# Mutating a minibinder against a DinB-like protein

Target, a DinB-like domain-containing protein from Candidatus Glassbacteria: MASINRQSYLKDIQAARKQLERISETQASSPLEPGHWAPKQILGHLIDSAANNHQRFVRAQEVEFLDFPSYNQTHWVEAAGYKNIEWPVLVALWANYNLLLANIIAHIPEQKLGVICTAYWNKPPRDRLRLDELIDGYFEHLNHHVDQLLALVKN

Starting binder, 71 residues: VLERILSEPGGRARLYFAALRVTRRRQRAARAAGDPARLRRLALSPASSPDFDPDSDLTEEQLRQLAEIVQ

Co-folded model of the target and the binder:
């Protein structure tokens, strides 16, 4: 089960990496639409999501219930200054971080996949989800933004 | 329908991820049909905004927009 999902996630990451590498530095620095993030900011947001979920996935294994804070995603993107980082560096970081996360996920003990975590953007009371639901949500969010980026950076 | 989804633990998160799944399915269909205008509209949907990200609070209006996508 976990190994099958890991293979699917890894294939999606590698396929996305190849497409992202074809984006030029100029395209990566240009906002996709007025009021929207540029590709560097979108990918930076996915790097932030990887960092946040790295902590969530590991910390959930230490407890029977995880109270896990949300974060200010816009501030994180701004604070990191992703616009000042070369596109190939961001793509490599994003892809490699997700390889690490896939390995972490593959080693989560089966009995920990059901740990309930507080999650996300709820005002009290916050959402409560199983760790395995949050893992699936992480990759759905990742794939969504990759699809958005590739659809808008066009021709 | 929306009240039922939101009454469960994790309901907001599940609504968000359902909207993402529907959006992605529609994008694949638009790509297969060679419909770049539709592909672009889907990529600009409210669910694609950073304000809708799962680690940010959502307003009632944002939740309604997600529910409209799922329907």
């Amino acid at each position: 089960m976990a190994s099958i999902n890991r293979q699917s996630y890894l294939k999606d990451i590698q396929a996305a990496r190849k497409q992202l590498e074809r984006i030029s530095e100029t395209q990566a620095s240009s906002p996709l639409e007025p009021g929207h993030w540029a590709p560097k900011q979108i990918l930076g947001h996915l790097i932030d999501s990887a960092a946040n979920n790295h902590q969530r996935f590991v910390r959930a294994q230490e407890v029977e219930f995880l109270d896990f804070p949300s974060y200010n995603q816009t501030h994180w993107v701004e604070a990191a200054g992703y616009k000042n980082i070369e596109w190939p560096v961001l793509v490599a970081l994003w892809a490699n971080y997700n390889l690490l996360l896939a390995n972490i996920i593959a080693h989560i003990p089966e009995q920990k996949l059901g740990v309930i975590c507080t999650a996300y953007w709820n005002k009290p009371p916050r959402d409560r989800l199983r760790l395995d639901e949050l893992i699936d949500g992480y990759f759905e969010h990742l794939n969504h933004h990759v699809d958005q980026l590739l659809a808008l950076v066009k021709n | 329908v929306l009240e039922r989804i939101l009454s469960e633990p994790g309901g907001r998160a599940r609504l968000y991820f359902a909207a993402l799944r529907v959006t992605r399915r529609r994008q694949r269909a638009a790509r297969a049909a060679g419909d770049p205008a539709r592909l672009r509209r889907l990529a600009l949907s409210p669910a694609s905004s950073p304000d809708f990200d799962p680690d940010s609070d959502l307003t009632e209006e944002q939740l309604r927009q997600l529910a409209e996508i799922v329907q």

The site includes a target helix running through E133 to L152, a stretch from Y120 to L129, and loops around H36 and Y71. The binder meets it with helices 2 and 3 and the long loop that follows. Structures and outcomes are computed rather than measured, with each effect drawn from a comparison of predicted interfaces.

## P50→T

Binder loop residue P50 rests on target W37, and its backbone hydrogen-bonds to target Q73. What does threonine do here?

Result: The mutation is predicted to be harmless, but P50 stays. Threonine makes both contacts, suggesting that the proline ring is dispensable.

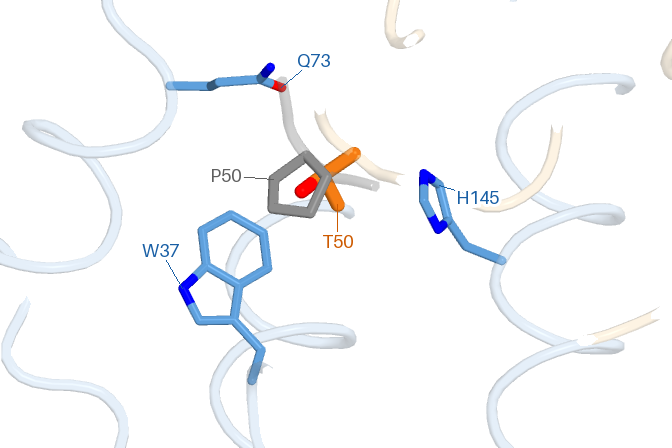
P50→T near target W37, Q73 and H145, with the old side chain gray, the new one orange and target residues blue. These views use one predicted model apiece and draw its polar contacts as dashes; the text goes by what most predictions agree on, which may be fewer bonds.

## R24→A

On binder helix 2, R24 lies against target N143 and forms a salt bridge with target D147. What happens with alanine?

Result: Computed binding goes down, so R24 stays. Alanine makes no steady contact, probably because it lacks arginine's reach and charge.

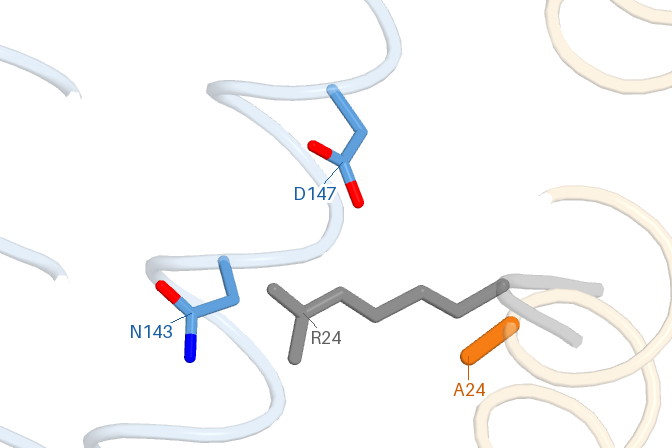
R24→A beside target N143 and D147.

## D57→S

Binder loop residue D57 hydrogen-bonds to the target backbone at N122. How does serine compare?

Result: The modelled interface holds level, and D57 stays. Serine only grazes target N122 and K123, so the bond seems to bring little net benefit.

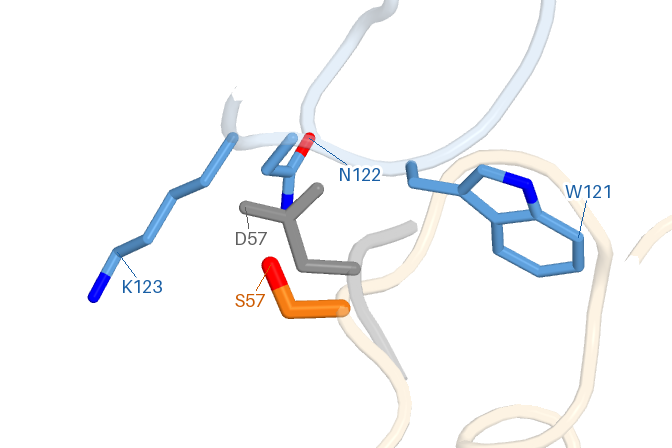
D57→S near target W121, N122 and K123.

## L20→Y

L20, on binder helix 2, sits against target H141 and H144. How does tyrosine fare?

Result: It underperforms in silico and is dropped. Tyrosine touches the same histidines, while binder R24 loses its packing against target D147. The larger ring may disturb the fit between the helices.

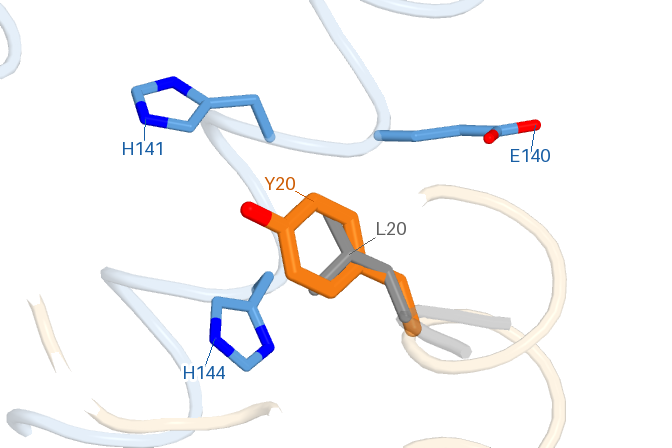
L20→Y beside target E140, H141 and H144.

## L39→K

On binder helix 3, L39 covers target A151. What follows from putting lysine here?

Result: The modelled interface deteriorates sharply, and L39 stays. Lysine still reaches A151, but binder L44 trades target L152 for L32, and binder A13 loses target L129. A charge is probably costly on this nonpolar patch.

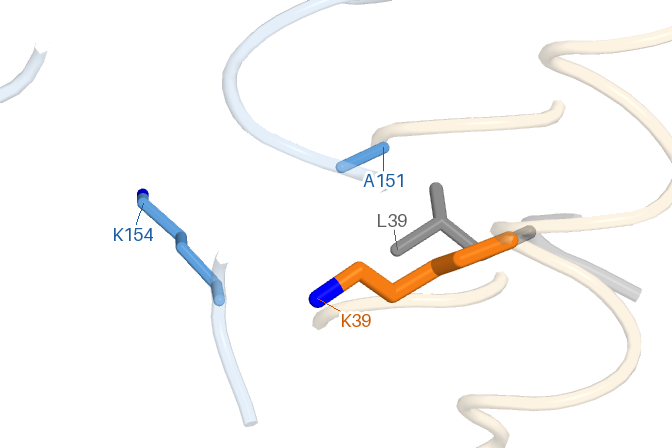
L39→K near target A151 and K154.

## G11→N

G11, at the start of binder helix 2, only brushes target D127. Does asparagine change anything?

Result: Computed binding is about the same, and G11 stays. Asparagine hardly engages D127 either, as suits a position at the rim.

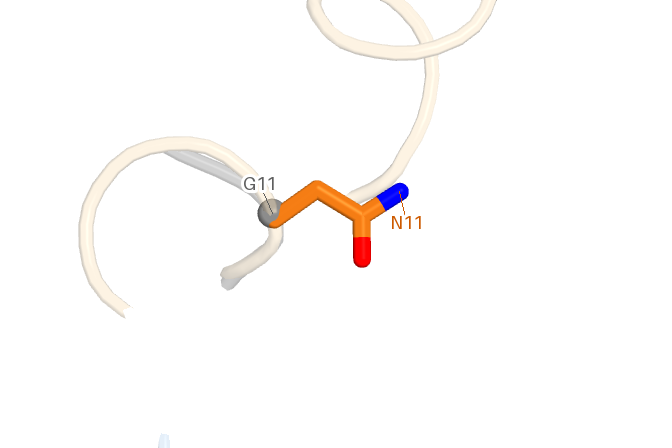
G11→N, with no target residue close enough to draw.

## Q27→F

Q27, on binder helix 2, makes faint contact with target D147 and Q148. What does phenylalanine do?

Result: The modelled interface improves, making this the best design so far. The ring lies across target D147, Q148 and A151, and binder R31 gains a salt bridge to D147. Covering this stretch of helix likely outweighs the packing lost by binder R24 and R40.

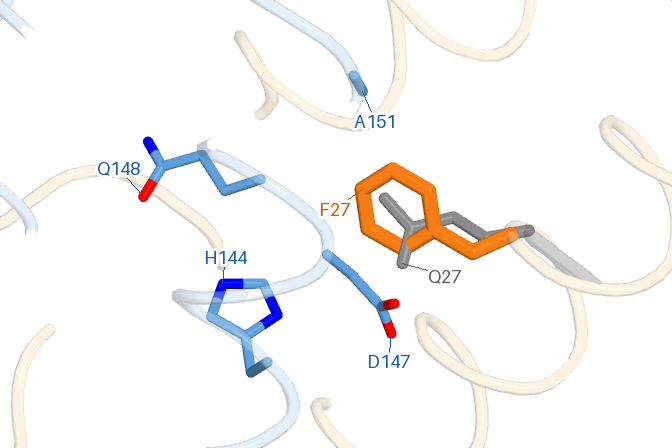
Q27→F beside target H144, D147, Q148 and A151.

## T23→M

A turn earlier on that helix, binder T23 scarcely reaches target H144. How does methionine compare?

Result: Computed binding goes up, and M23 is carried forward with F27. Methionine settles against H144, probably because it is longer and more flexible. The gain comes even though binder R24 loses its salt bridge to target D147.

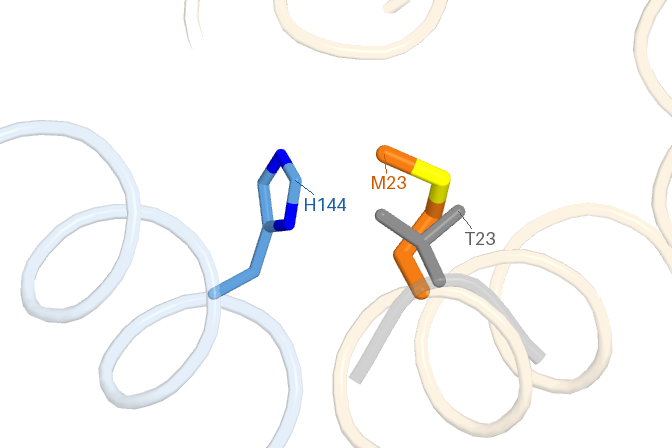
T23→M beside target H144.

## A13→S

On binder helix 2, A13 nestles among target Y120, D127 and L129, with a backbone hydrogen bond to D127. What does adding a hydroxyl do?

Result: Serine is predicted to be harmless but is not adopted. It adds a hydrogen bond to D127 and loses packing there, perhaps an even trade.

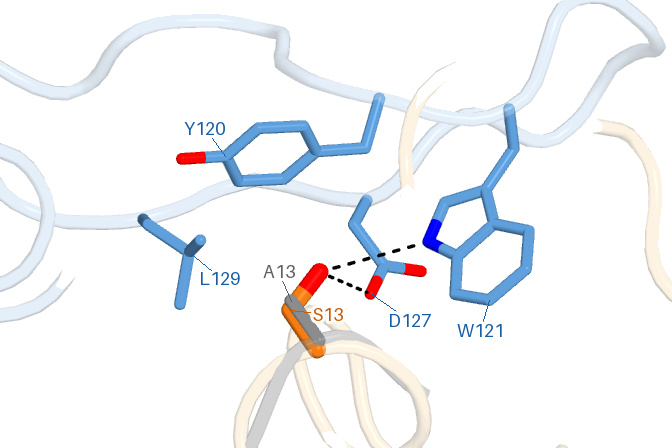
A13→S among target Y120, W121, D127 and L129.

## R12→F

Next door, binder R12 leans on target W121, hydrogen-bonds to the target backbone at P125 and pairs with target D127. How does phenylalanine fare?

Result: The mutation is expected to hurt, so R12 stays. The ring contacts target Y120 and W121, and new backbone hydrogen bonds reach D127. These apparently cannot replace the lost polar contacts, including the salt bridge.

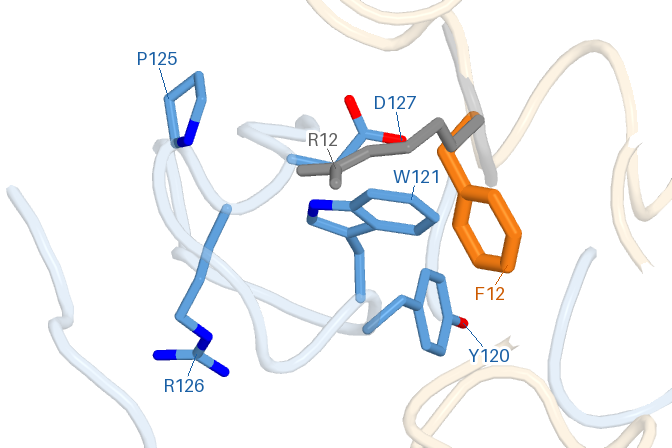
R12→F near target Y120, W121, P125 and D127.

## A43→V

A43, on binder helix 3, fits against target Q148 and L152. What happens with valine?

Result: The design underperforms in silico, and A43 stays. Valine keeps the Q148 contacts, but both it and binder L44 lose target L152. Its branched side chain may wedge the helices apart.

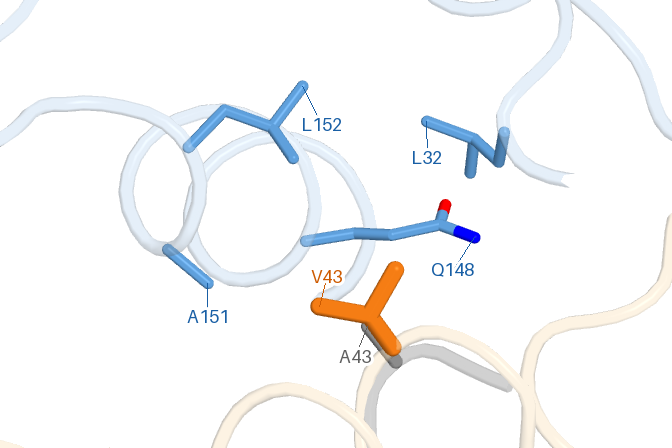
A43→V among target L32, Q148, A151 and L152.

## R38→A

R38, on binder helix 3, has no lasting contact with the target. Does trimming it to alanine matter?

Result: Computed binding holds steady, and R38 stays. Alanine makes no steady contact either, which likely explains the indifference.

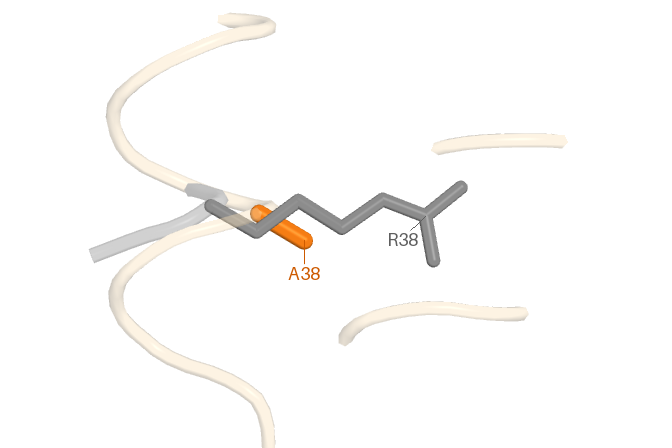
R38→A, with no target residue near enough to show.

## R40→N

In the best design so far, R40 on helix 3 only skims target L32, E33 and N155. What does asparagine do?

Result: The modelled interface is about as good, and R40 stays. Asparagine rests on L32 and hydrogen-bonds to N155, but binder L44 loses target L152, possibly cancelling any gain.

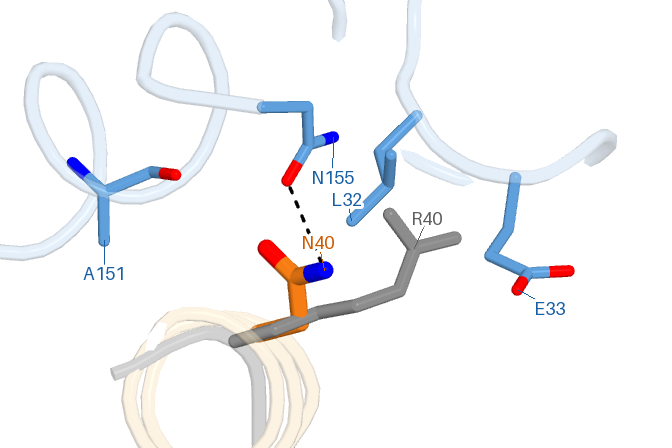
R40→N near target L32, E33, A151 and N155.

## D57→G

Binder D57 now lies against target N122 and K123 and hydrogen-bonds to their backbones. What if glycine removes its side chain?

Result: This outperforms the best design so far in silico, and G57 joins M23 and F27. Glycine merely brushes target W121, but binder R12 engages target D127 more fully and binder L20 reaches target E140. Binder D53 loses its bonds to target H45 and H141. A more flexible loop may let helix 2 seat better.

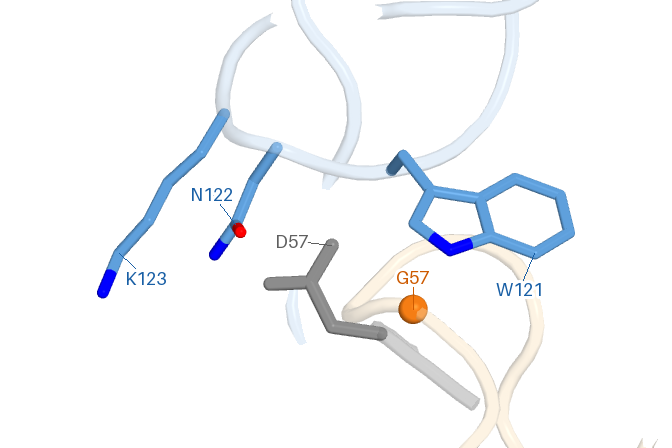
D57→G near target W121, N122 and K123.

## G57→T

Binder G57 makes only glancing contact with target W121. How does threonine compare?

Result: Computed binding goes down, so G57 stays. Threonine hardly touches target N122 and K123. Binder R12 and L20 lose their added packing, while binder D53 bonds to target histidines again. Since serine brought no gain either, the benefit probably depends on glycine's backbone freedom.

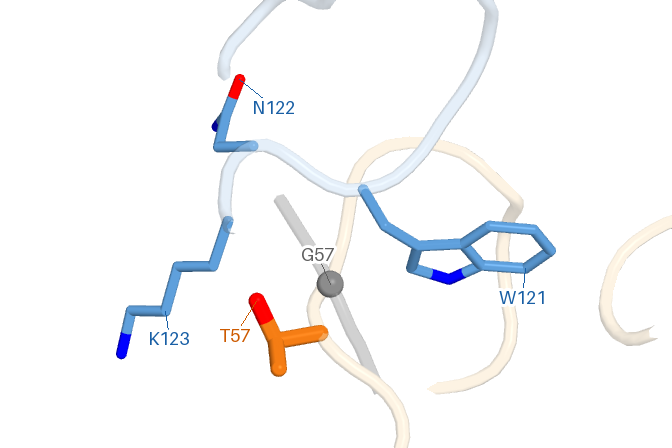
G57→T near target W121, N122 and K123.

## R40→L

Binder R40 now rests on target L32 and forms a salt bridge with target E33. What happens with leucine?

Result: The swap is predicted to be harmless, though R40 stays. Leucine only grazes target L32 and L152, so this salt bridge appears to contribute little.

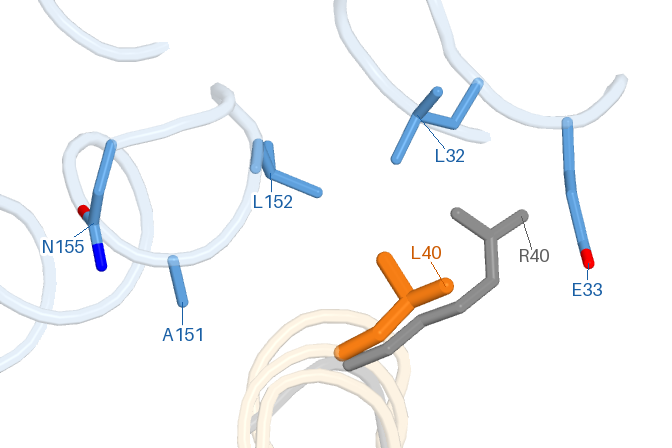
R40→L near target L32, E33 and L152.

## R12→K

Binder R12 contacts target W121, the target backbone at P125 and the charge of target D127. How does lysine fare?

Result: The two perform alike in silico, and R12 stays. Lysine loses the P125 bond but keeps the packing and salt bridge, suggesting that length and positive charge are what count.

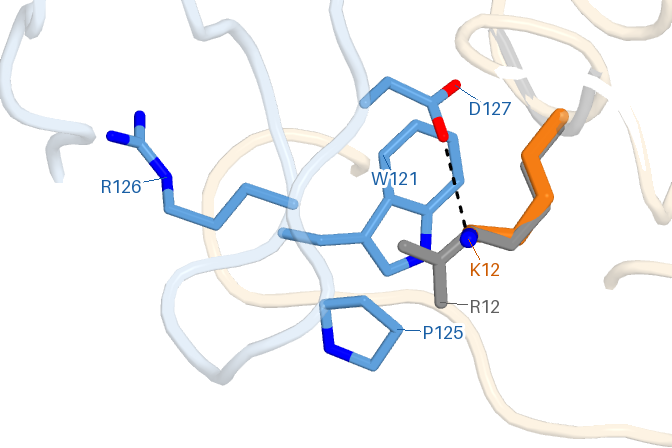
R12→K beside target W121, P125, R126 and D127.

## R12→T

Binder R12 still spans target W121, P125 and D127. What does threonine do in its place?

Result: It is predicted to be harmful and is dropped. Threonine retains only faint contact with D127, and binder D55 loses its backbone bonds to target W121 and N122. This again points to a need for reach and charge.

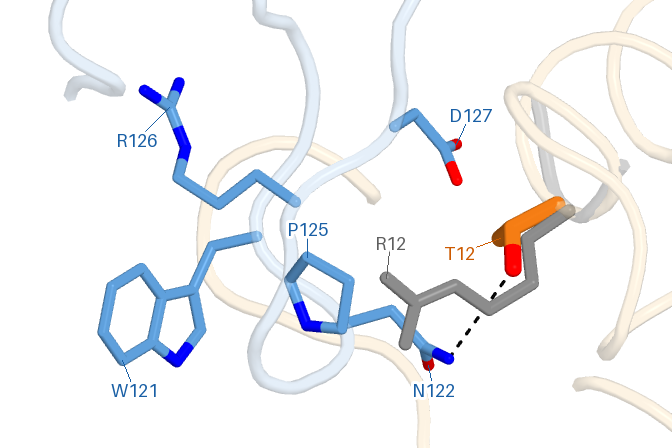
R12→T near target W121, N122, P125 and D127.

## The final design

The best design overall carries T23→M, Q27→F and D57→G: VLERILSEPGGRARLYFAALRVMRRRFRAARAAGDPARLRRLALSPASSPDFDPDSGLTEEQLRQLAEIVQ

Its modelled interface is far better than the starting one and is predicted with confidence.

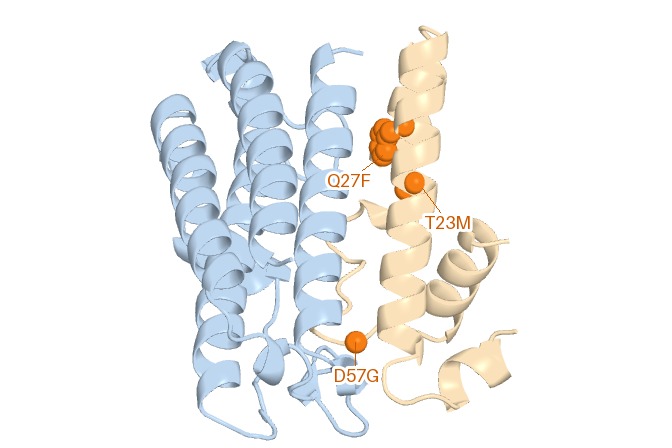
The final complex, with the target pale blue, the binder pale orange and the mutated positions as orange spheres.

## What this target wants

Along the target helix from H144 to L152, the predictions favor nonpolar side chains sized to fit. Binder position 23 benefits from methionine's length and 27 from an aromatic ring, while 20 and 39 suit leucine and 43 suits small alanine. They also favor long, positive side chains at binder 12, beside target W121 and D127, and at binder 24, which ends up paired with target D12. In the binder loop, glycine is the preferred residue among those tried at 57.

The predictions argue most strongly against lysine at binder 39, and also against tyrosine at 20, valine at 43, threonine at 57, and the uncharged replacements tried at 12 and 24. Binder positions 11, 13, 38, 40 and 50 tolerate the mutations tested without a computed gain.